Q: How can a small protein grip a site that mixes greasy side chains, charged groups and strand backbone, when burying anything polar means stripping away its water? The target is the crossover junction endodeoxyribonuclease RusA from Moraxellaceae, and the binder is a 63-residue minibinder.

Target sequence: MSEKLIFSEVLPFPPSVNKYWRMGKTWDGKRVTHLSSEAKTFTKEVAVIVAKKAGTTYSAKRLKGEFILHPKTKTKIDIDNRLKGLLDAMQKAYLYADDEQFDEITIRRGSVIKGGSVEVRIWEI

Starting binder: NHPMRDRPYTIILRVEGDDIRITVEVPGYQPRRGVVPRDDLDRALRVAVRFLYQLFELVERDQ

Modelled complex:
């Protein structure tokens, strides 16, 4: 059975992993982890794009993903693990049930784009 | 000041049996490879980022 492309879009540049999750406290002093404001904004942007471009696409099958990161500037080599936040946002947008569905993930660096972006392609395999 | 350049890289994570095979490539350098448990994608990504830092240290040293 051939691979089936189920999602191919350009998304906003994901926040860095270091700024995606925040540690907070409850009234009783317990530490909790929650989405940062940047991550909440990004998650909403992804949900809007998925709803508009993919409609009711959802997959519980095995997946292959290709992610081309287009950074904001050329000023230095800035290696952030941005994929985890992106996978979380796409899951919350109902493209798939769990990032464990991916059997193959390829991440590449693309050219600089103003404001940054990520090209996302997802196949069922 | 040198012209600013993107430094290309490729990270490939592939499930192989009960493991995730990690390969990180920067053109001109030997690939870095690793293996983590299949159910630990977070670790796979952290290992991949560590390999990128190691490779880019070599790139910086060679410039």

A: Each design alters the running best, initially the starting binder, and is compared with it. All structures and outcomes here are computed predictions, untested by experiment.

Q: Binder Leu13, in the first strand, touches target Ile105 and shares a backbone hydrogen bond with it. Is L13A predicted to be the better binder?

A: No, predicted far worse. The backbone bond survives but the packing goes. Alanine is probably too small to fill leucine's space.

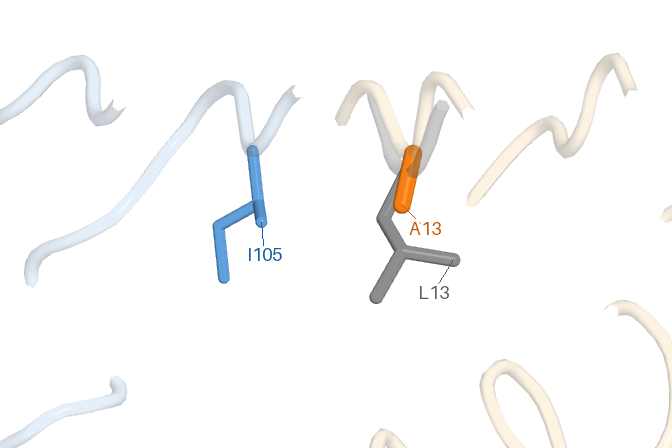
L13A beside target Ile105, with the old side chain gray, the new one orange and target residues blue. Only one of the repeated predictions is pictured each time, with dashes for its possible hydrogen bonds; the text counts only contacts that most of the models share.

Q: Binder Asp42, in the helix, forms a salt bridge with target Lys84. Is D42Q expected to hold on as well?

A: Yes, about as well, so the running best stays. Glutamine instead hydrogen-bonds to the backbone of target Asp80, and the helix gains contacts with target Ile77, which may compensate.

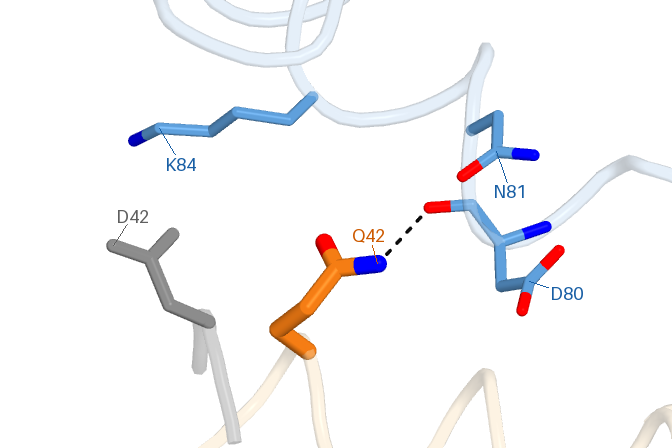
D42Q with target Asp80, Asn81 and Lys84.

Q: Binder strand residues Tyr9 and Ile11 lie against target Arg109 and Ile107 respectively, pairing backbones with them. Is Y9A with I11R predicted to be affinity-enhancing, affinity-reducing or neutral?

A: Strongly affinity-reducing in the model. Neither position keeps a stable contact, and the binder sits differently. The strand pairing may need these side chains, though their effects cannot be separated.

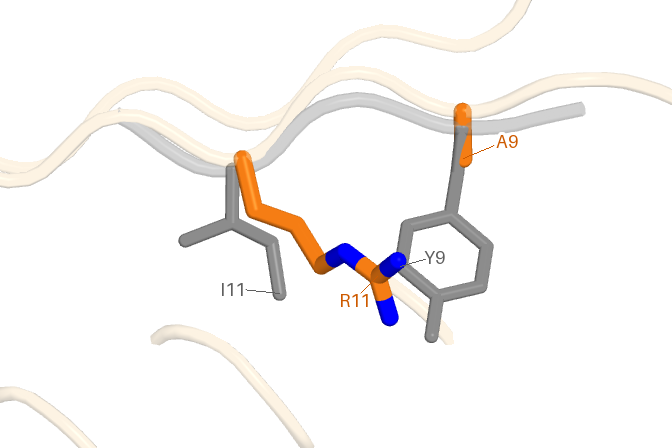
Y9A and I11R, with the old binder overlaid on the new pose.

Q: Leu45 in the binder's helix rests against target Leu83 and Lys84. Does L45A improve predicted binding?

A: No, it is comparable and is not kept. Alanine touches target Asp80, and the salt bridge to target Lys84 goes while one to target Lys74 appears. The changes may balance.

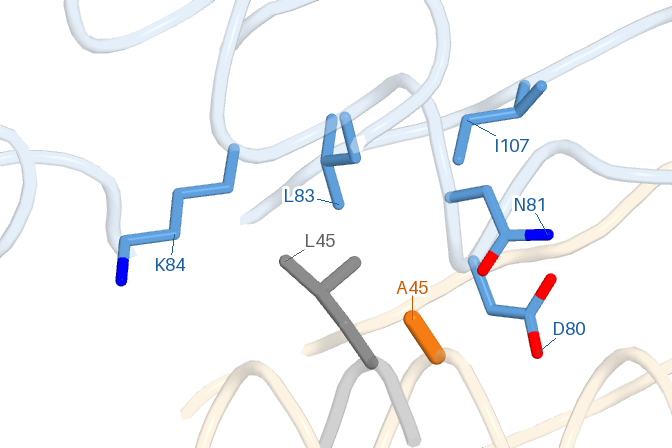
L45A with target Asp80, Leu83 and Lys84.

Q: Y9R alone replaces the binder tyrosine lying along target Arg109. Does the modelled grip hold up?

A: No, it is predicted to hold far less well. The backbone bond and contact persist, but two positive side chains now sit together and probably repel.

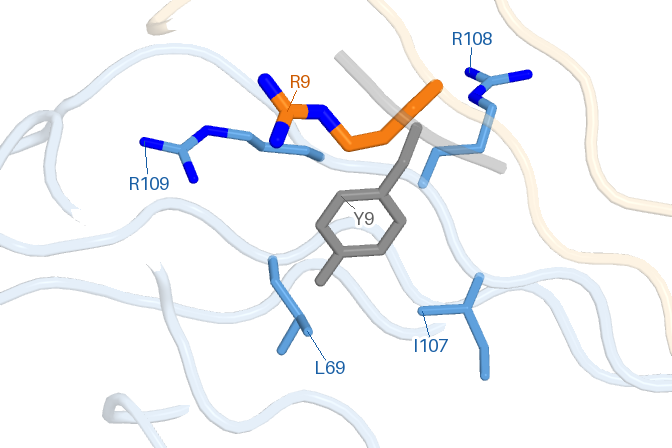
Y9R with target Ile107, Arg108 and Arg109.

Q: In the binder's helix, Leu45 meets target Leu83 and Lys84, and Leu52 meets target Ile79. How is L45M with L52Y classified?

A: Predicted affinity-reducing, by a wide margin. Methionine reaches target Asp80 and Leu83, while tyrosine touches target Lys76 and Ile79 and hydrogen-bonds to Arg109. Binder Leu13 loses its packing, but that also happens in neutral designs, so the contacts do not explain the drop.

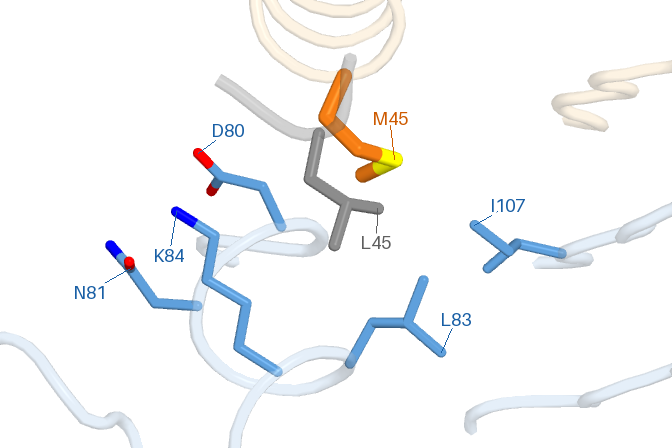
L45M with target Asp80, Leu83 and Lys84.

Q: Binder loop residue Met4 touches target Lys74 and Thr75. Is M4W, together with L52R beside target Ile79, predicted to bind better?

A: No, predicted far worse. Tryptophan meets target Lys76 and arginine pairs with target Asp78, but binder Ile11 and Leu13 both lose their packing. The new salt bridge may be poor payment for a loosened strand.

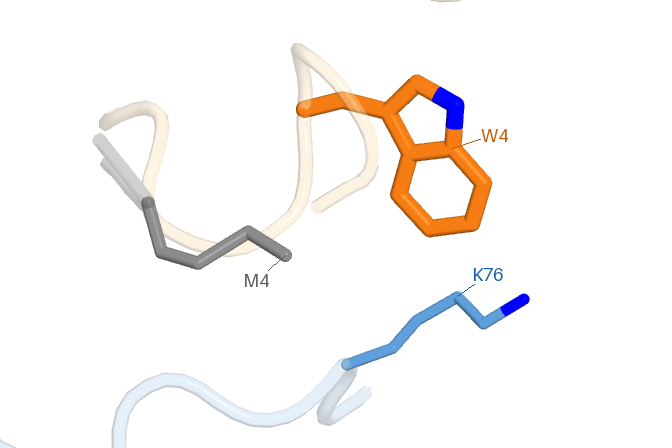
M4W near target Lys76, with the old binder overlaid on the new pose.

Q: L13D replaces the binder leucine against target Ile105. Is it expected to hold on as before?

A: No, far less well. Only the backbone bond remains there. A short, charged side chain probably suits this nonpolar spot poorly.

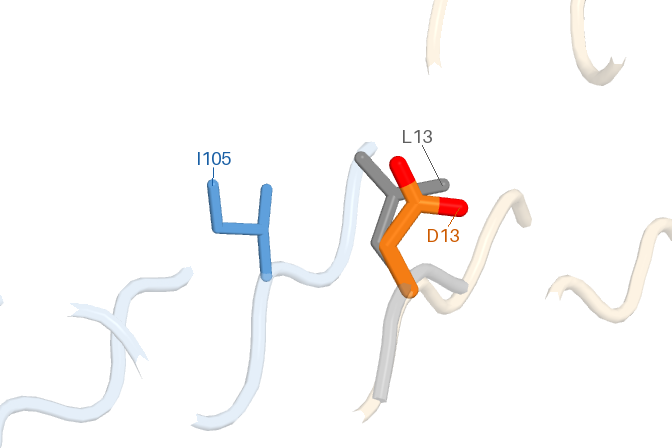
L13D beside target Ile105.

Q: Binder loop residue Asp6 touches target Lys74 and forms a salt bridge with target Arg109. How is D6Q classified when combined with L52N beside target Ile79?

A: As strongly reducing predicted affinity. Glutamine retains only the Lys74 contact, and asparagine finds no lasting partner. Losing either the charge pair or the nonpolar contact could contribute.

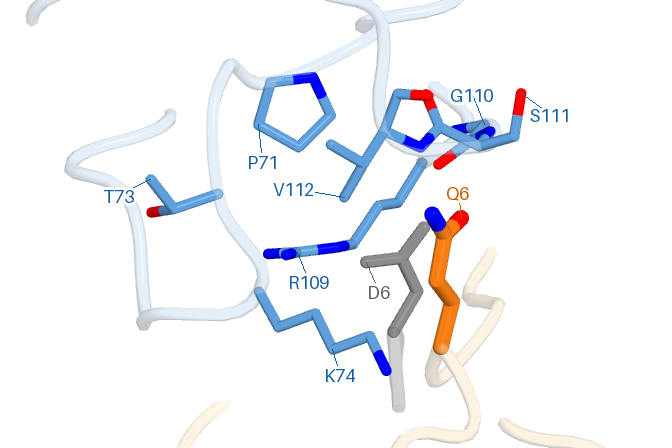
D6Q with target Lys74, Arg109 and Val112.

Q: Binder Arg5, in the loop, only grazes target Lys74, as binder Ile12, in the strand, does target Ile105 and Thr106. Is R5Y with I12V predicted to be the better binder?

A: Yes, predicted better, and it becomes the running best. Tyrosine lies against target Thr75 and Lys76 and makes a backbone hydrogen bond to target Arg109, while valine stays peripheral. Binder Asp6, Val49 and Tyr53 gain contacts too. A better seated loop is plausible, but neither substitution is tried alone.

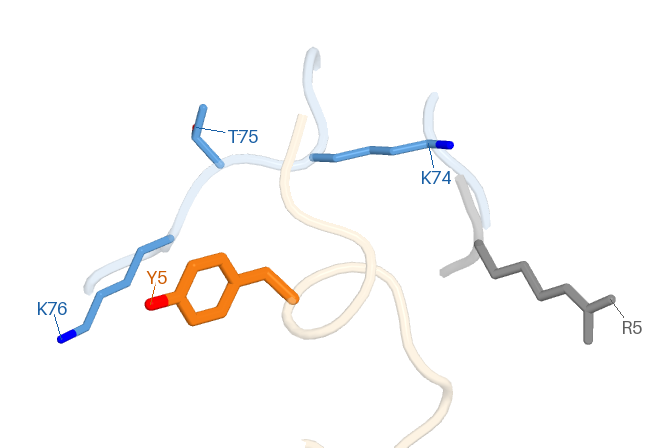
R5Y with target Lys74, Thr75 and Lys76, the old binder overlaid on the new pose.

Q: On that background, does L13V, at the binder's contact with target Ile105, still hold on as well?

A: No, it is predicted to hold less well. Valine keeps the backbone bond but not the packing. Together with alanine and aspartate, it suggests that this position needs reach as well as a nonpolar surface.

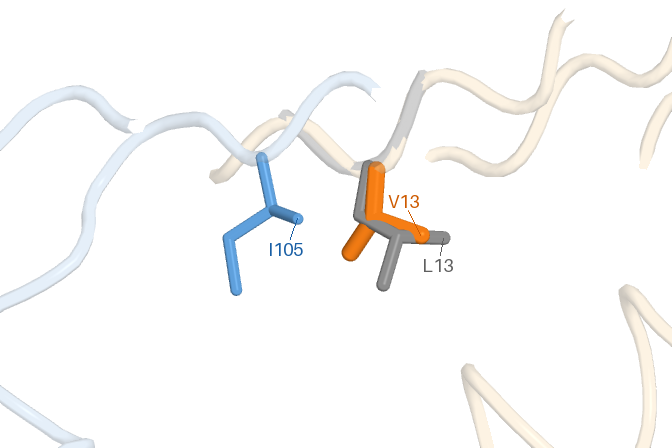
L13V beside target Ile105.

Q: Val49 in the binder's helix touches target Ile79 and Asp80. Does V49S enhance predicted affinity, reduce it or leave it alone?

A: It enhances predicted affinity and is carried forward. Serine keeps the Asp80 contact, and binder Ile11 now reaches target Ile79. A small polar group may be a better neighbour for the carboxylate.

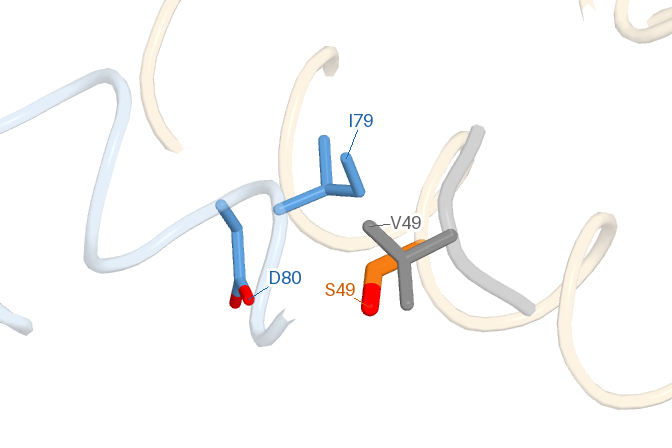
V49S with target Ile79 and Asp80.

Q: Binder Asp6 still touches target Lys74 and pairs with target Arg109. Is D6G predicted to bind better?

A: No, predicted worse. Glycine hardly reaches either residue. The lost salt bridge and a floppier loop are both possible causes.

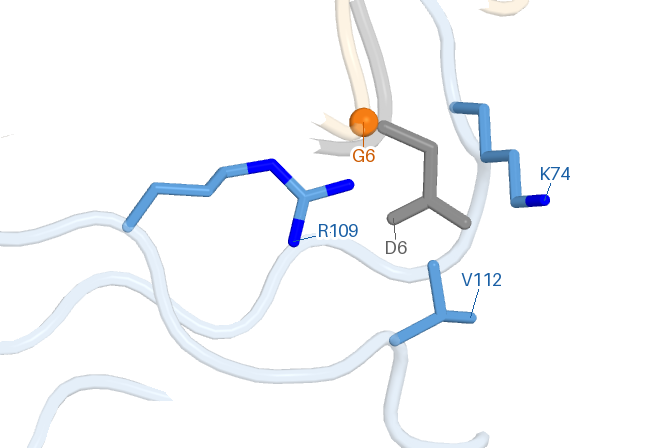
D6G with target Lys74, Arg109 and Val112.

Q: Binder Tyr9 now leans on target Ile79 as well as Arg109. Is Y9F expected to hold on as well?

A: Yes, just about as well, though tyrosine stays. Phenylalanine keeps those contacts and the backbone bond, and adds target Ile77, Ile107 and Arg108. The ring seems to matter more than the hydroxyl.

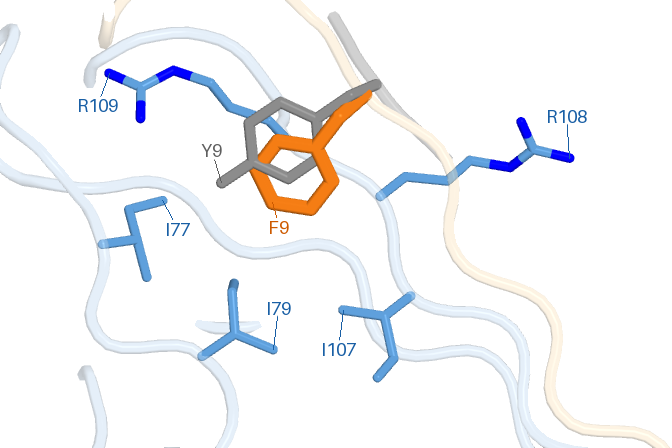
Y9F with target Ile77, Ile79, Ile107 and Arg109.

Q: In the binder's helix, Leu52 now only brushes target Ile79, and Tyr53 rests on target Lys76. How is L52K with Y53G classified?

A: Predicted affinity-reducing, and heavily so. Lysine forms salt bridges with target Asp78 and Asp80, but glycine has no stable contact. Binder Ile11 also slips off target Ile79, and binder Leu13 loses its packing. Those losses, or glycine weakening the helix, may outweigh the charge pairs.

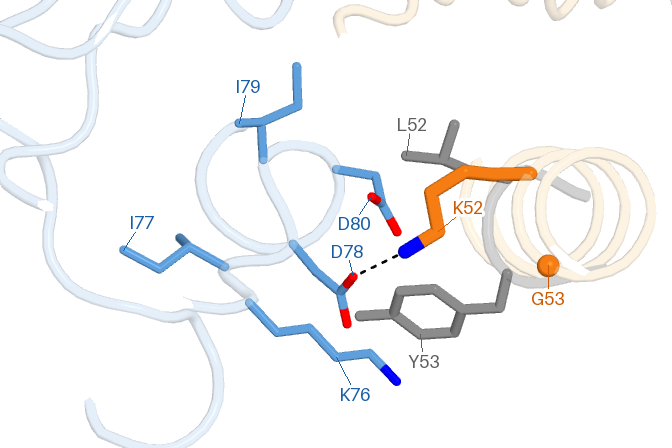
L52K and Y53G with target Lys76, Asp78, Ile79 and Asp80.

Q: Pro3 in the binder's loop has no regular contact with the target. Is P3D predicted to be the better binder?

A: Yes, predicted better, and it joins the running best. Aspartate forms a salt bridge with target Lys74, which binder Asn1 stops touching. An acid probably suits this lysine-rich target loop.

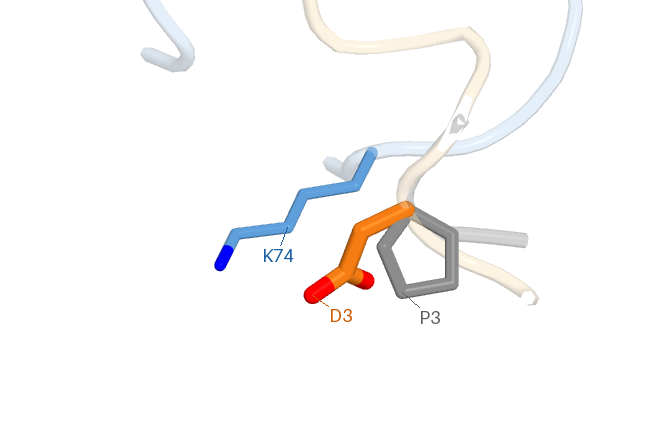
P3D beside target Lys74.

Q: Binder Asp6 now touches only target Lys74, without a salt bridge. Does D6L keep the same modelled hold?

A: No, it is predicted to hold less well. Leucine still touches Lys74 and the helix even gains contacts, so these offer no clear explanation. Negative charge may help here even without a steady pairing.

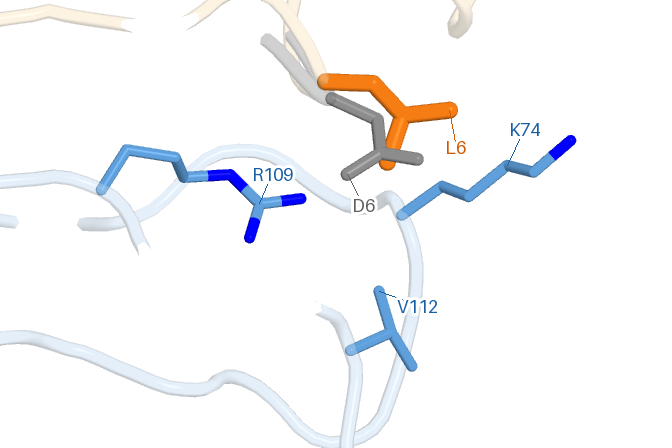
D6L with target Lys74, Arg109 and Val112.

Q: Binder Tyr5 lies against target Thr75 and Lys76, with a backbone bond to target Arg109. Is Y5Q enhancing, reducing or neutral for predicted affinity?

A: Sharply reducing. Glutamine keeps none of those contacts, and binder Thr10 lets go of target Arg108, although the helix gains some contacts. This suggests that the ring anchors the loop and steadies the nearby strand.

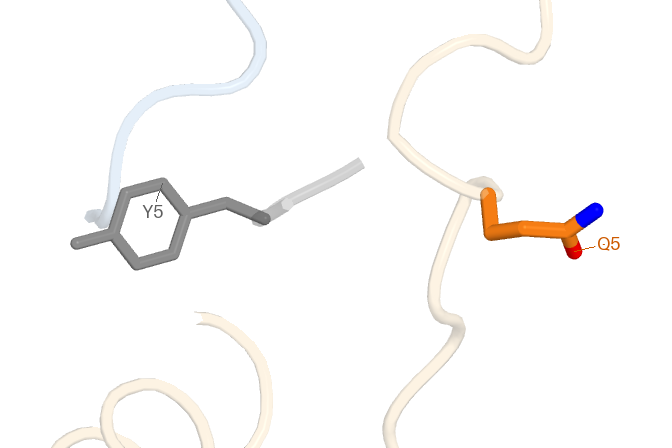
Y5Q, with the old binder overlaid on the new pose.

Q: Which design is best overall?

A: The one carrying P3D, R5Y, I12V and V49S. It is predicted to bind far better than the start, with a confidently modelled interface.

Final binder: NHDMYDRPYTIVLRVEGDDIRITVEVPGYQPRRGVVPRDDLDRALRVASRFLYQLFELVERDQ

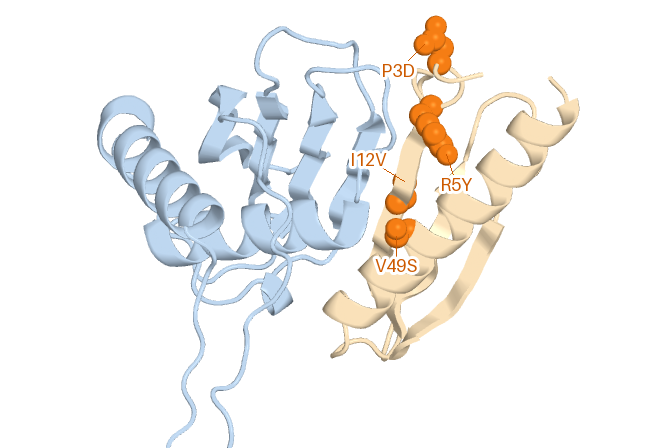
The final complex, with the target pale blue, the binder pale orange and the side chains changed from the start as orange spheres.

Q: What does this target want from a binder?

A: The predictions favor a strand whose residues 9, 11, 13 and 15 pair backbones with target Arg109, Ile107, Ile105 and Asp103. They favor an aromatic ring at binder position 9 and leucine at 13, with Ile11 supplying nonpolar contact between them. Binder Arg14 and Arg38 add salt bridges to target Glu104 and Asp103, though neither is varied.

Facing target Lys74 to Lys76, the binder's loop fares best with aspartates at 3 and 6 and tyrosine at 5. In its helix, serine is preferred to valine at 49, while glutamine at 42 and alanine at 45 are tolerated.

The predictions disfavor positive charge at binder position 9, shorter side chains at 13, and removing Tyr5 or Asp6. Keeping Leu52 looks prudent, since every design replacing it fares far worse, although each also carries a second substitution. New salt bridges do not appear to repay lost packing along the strand.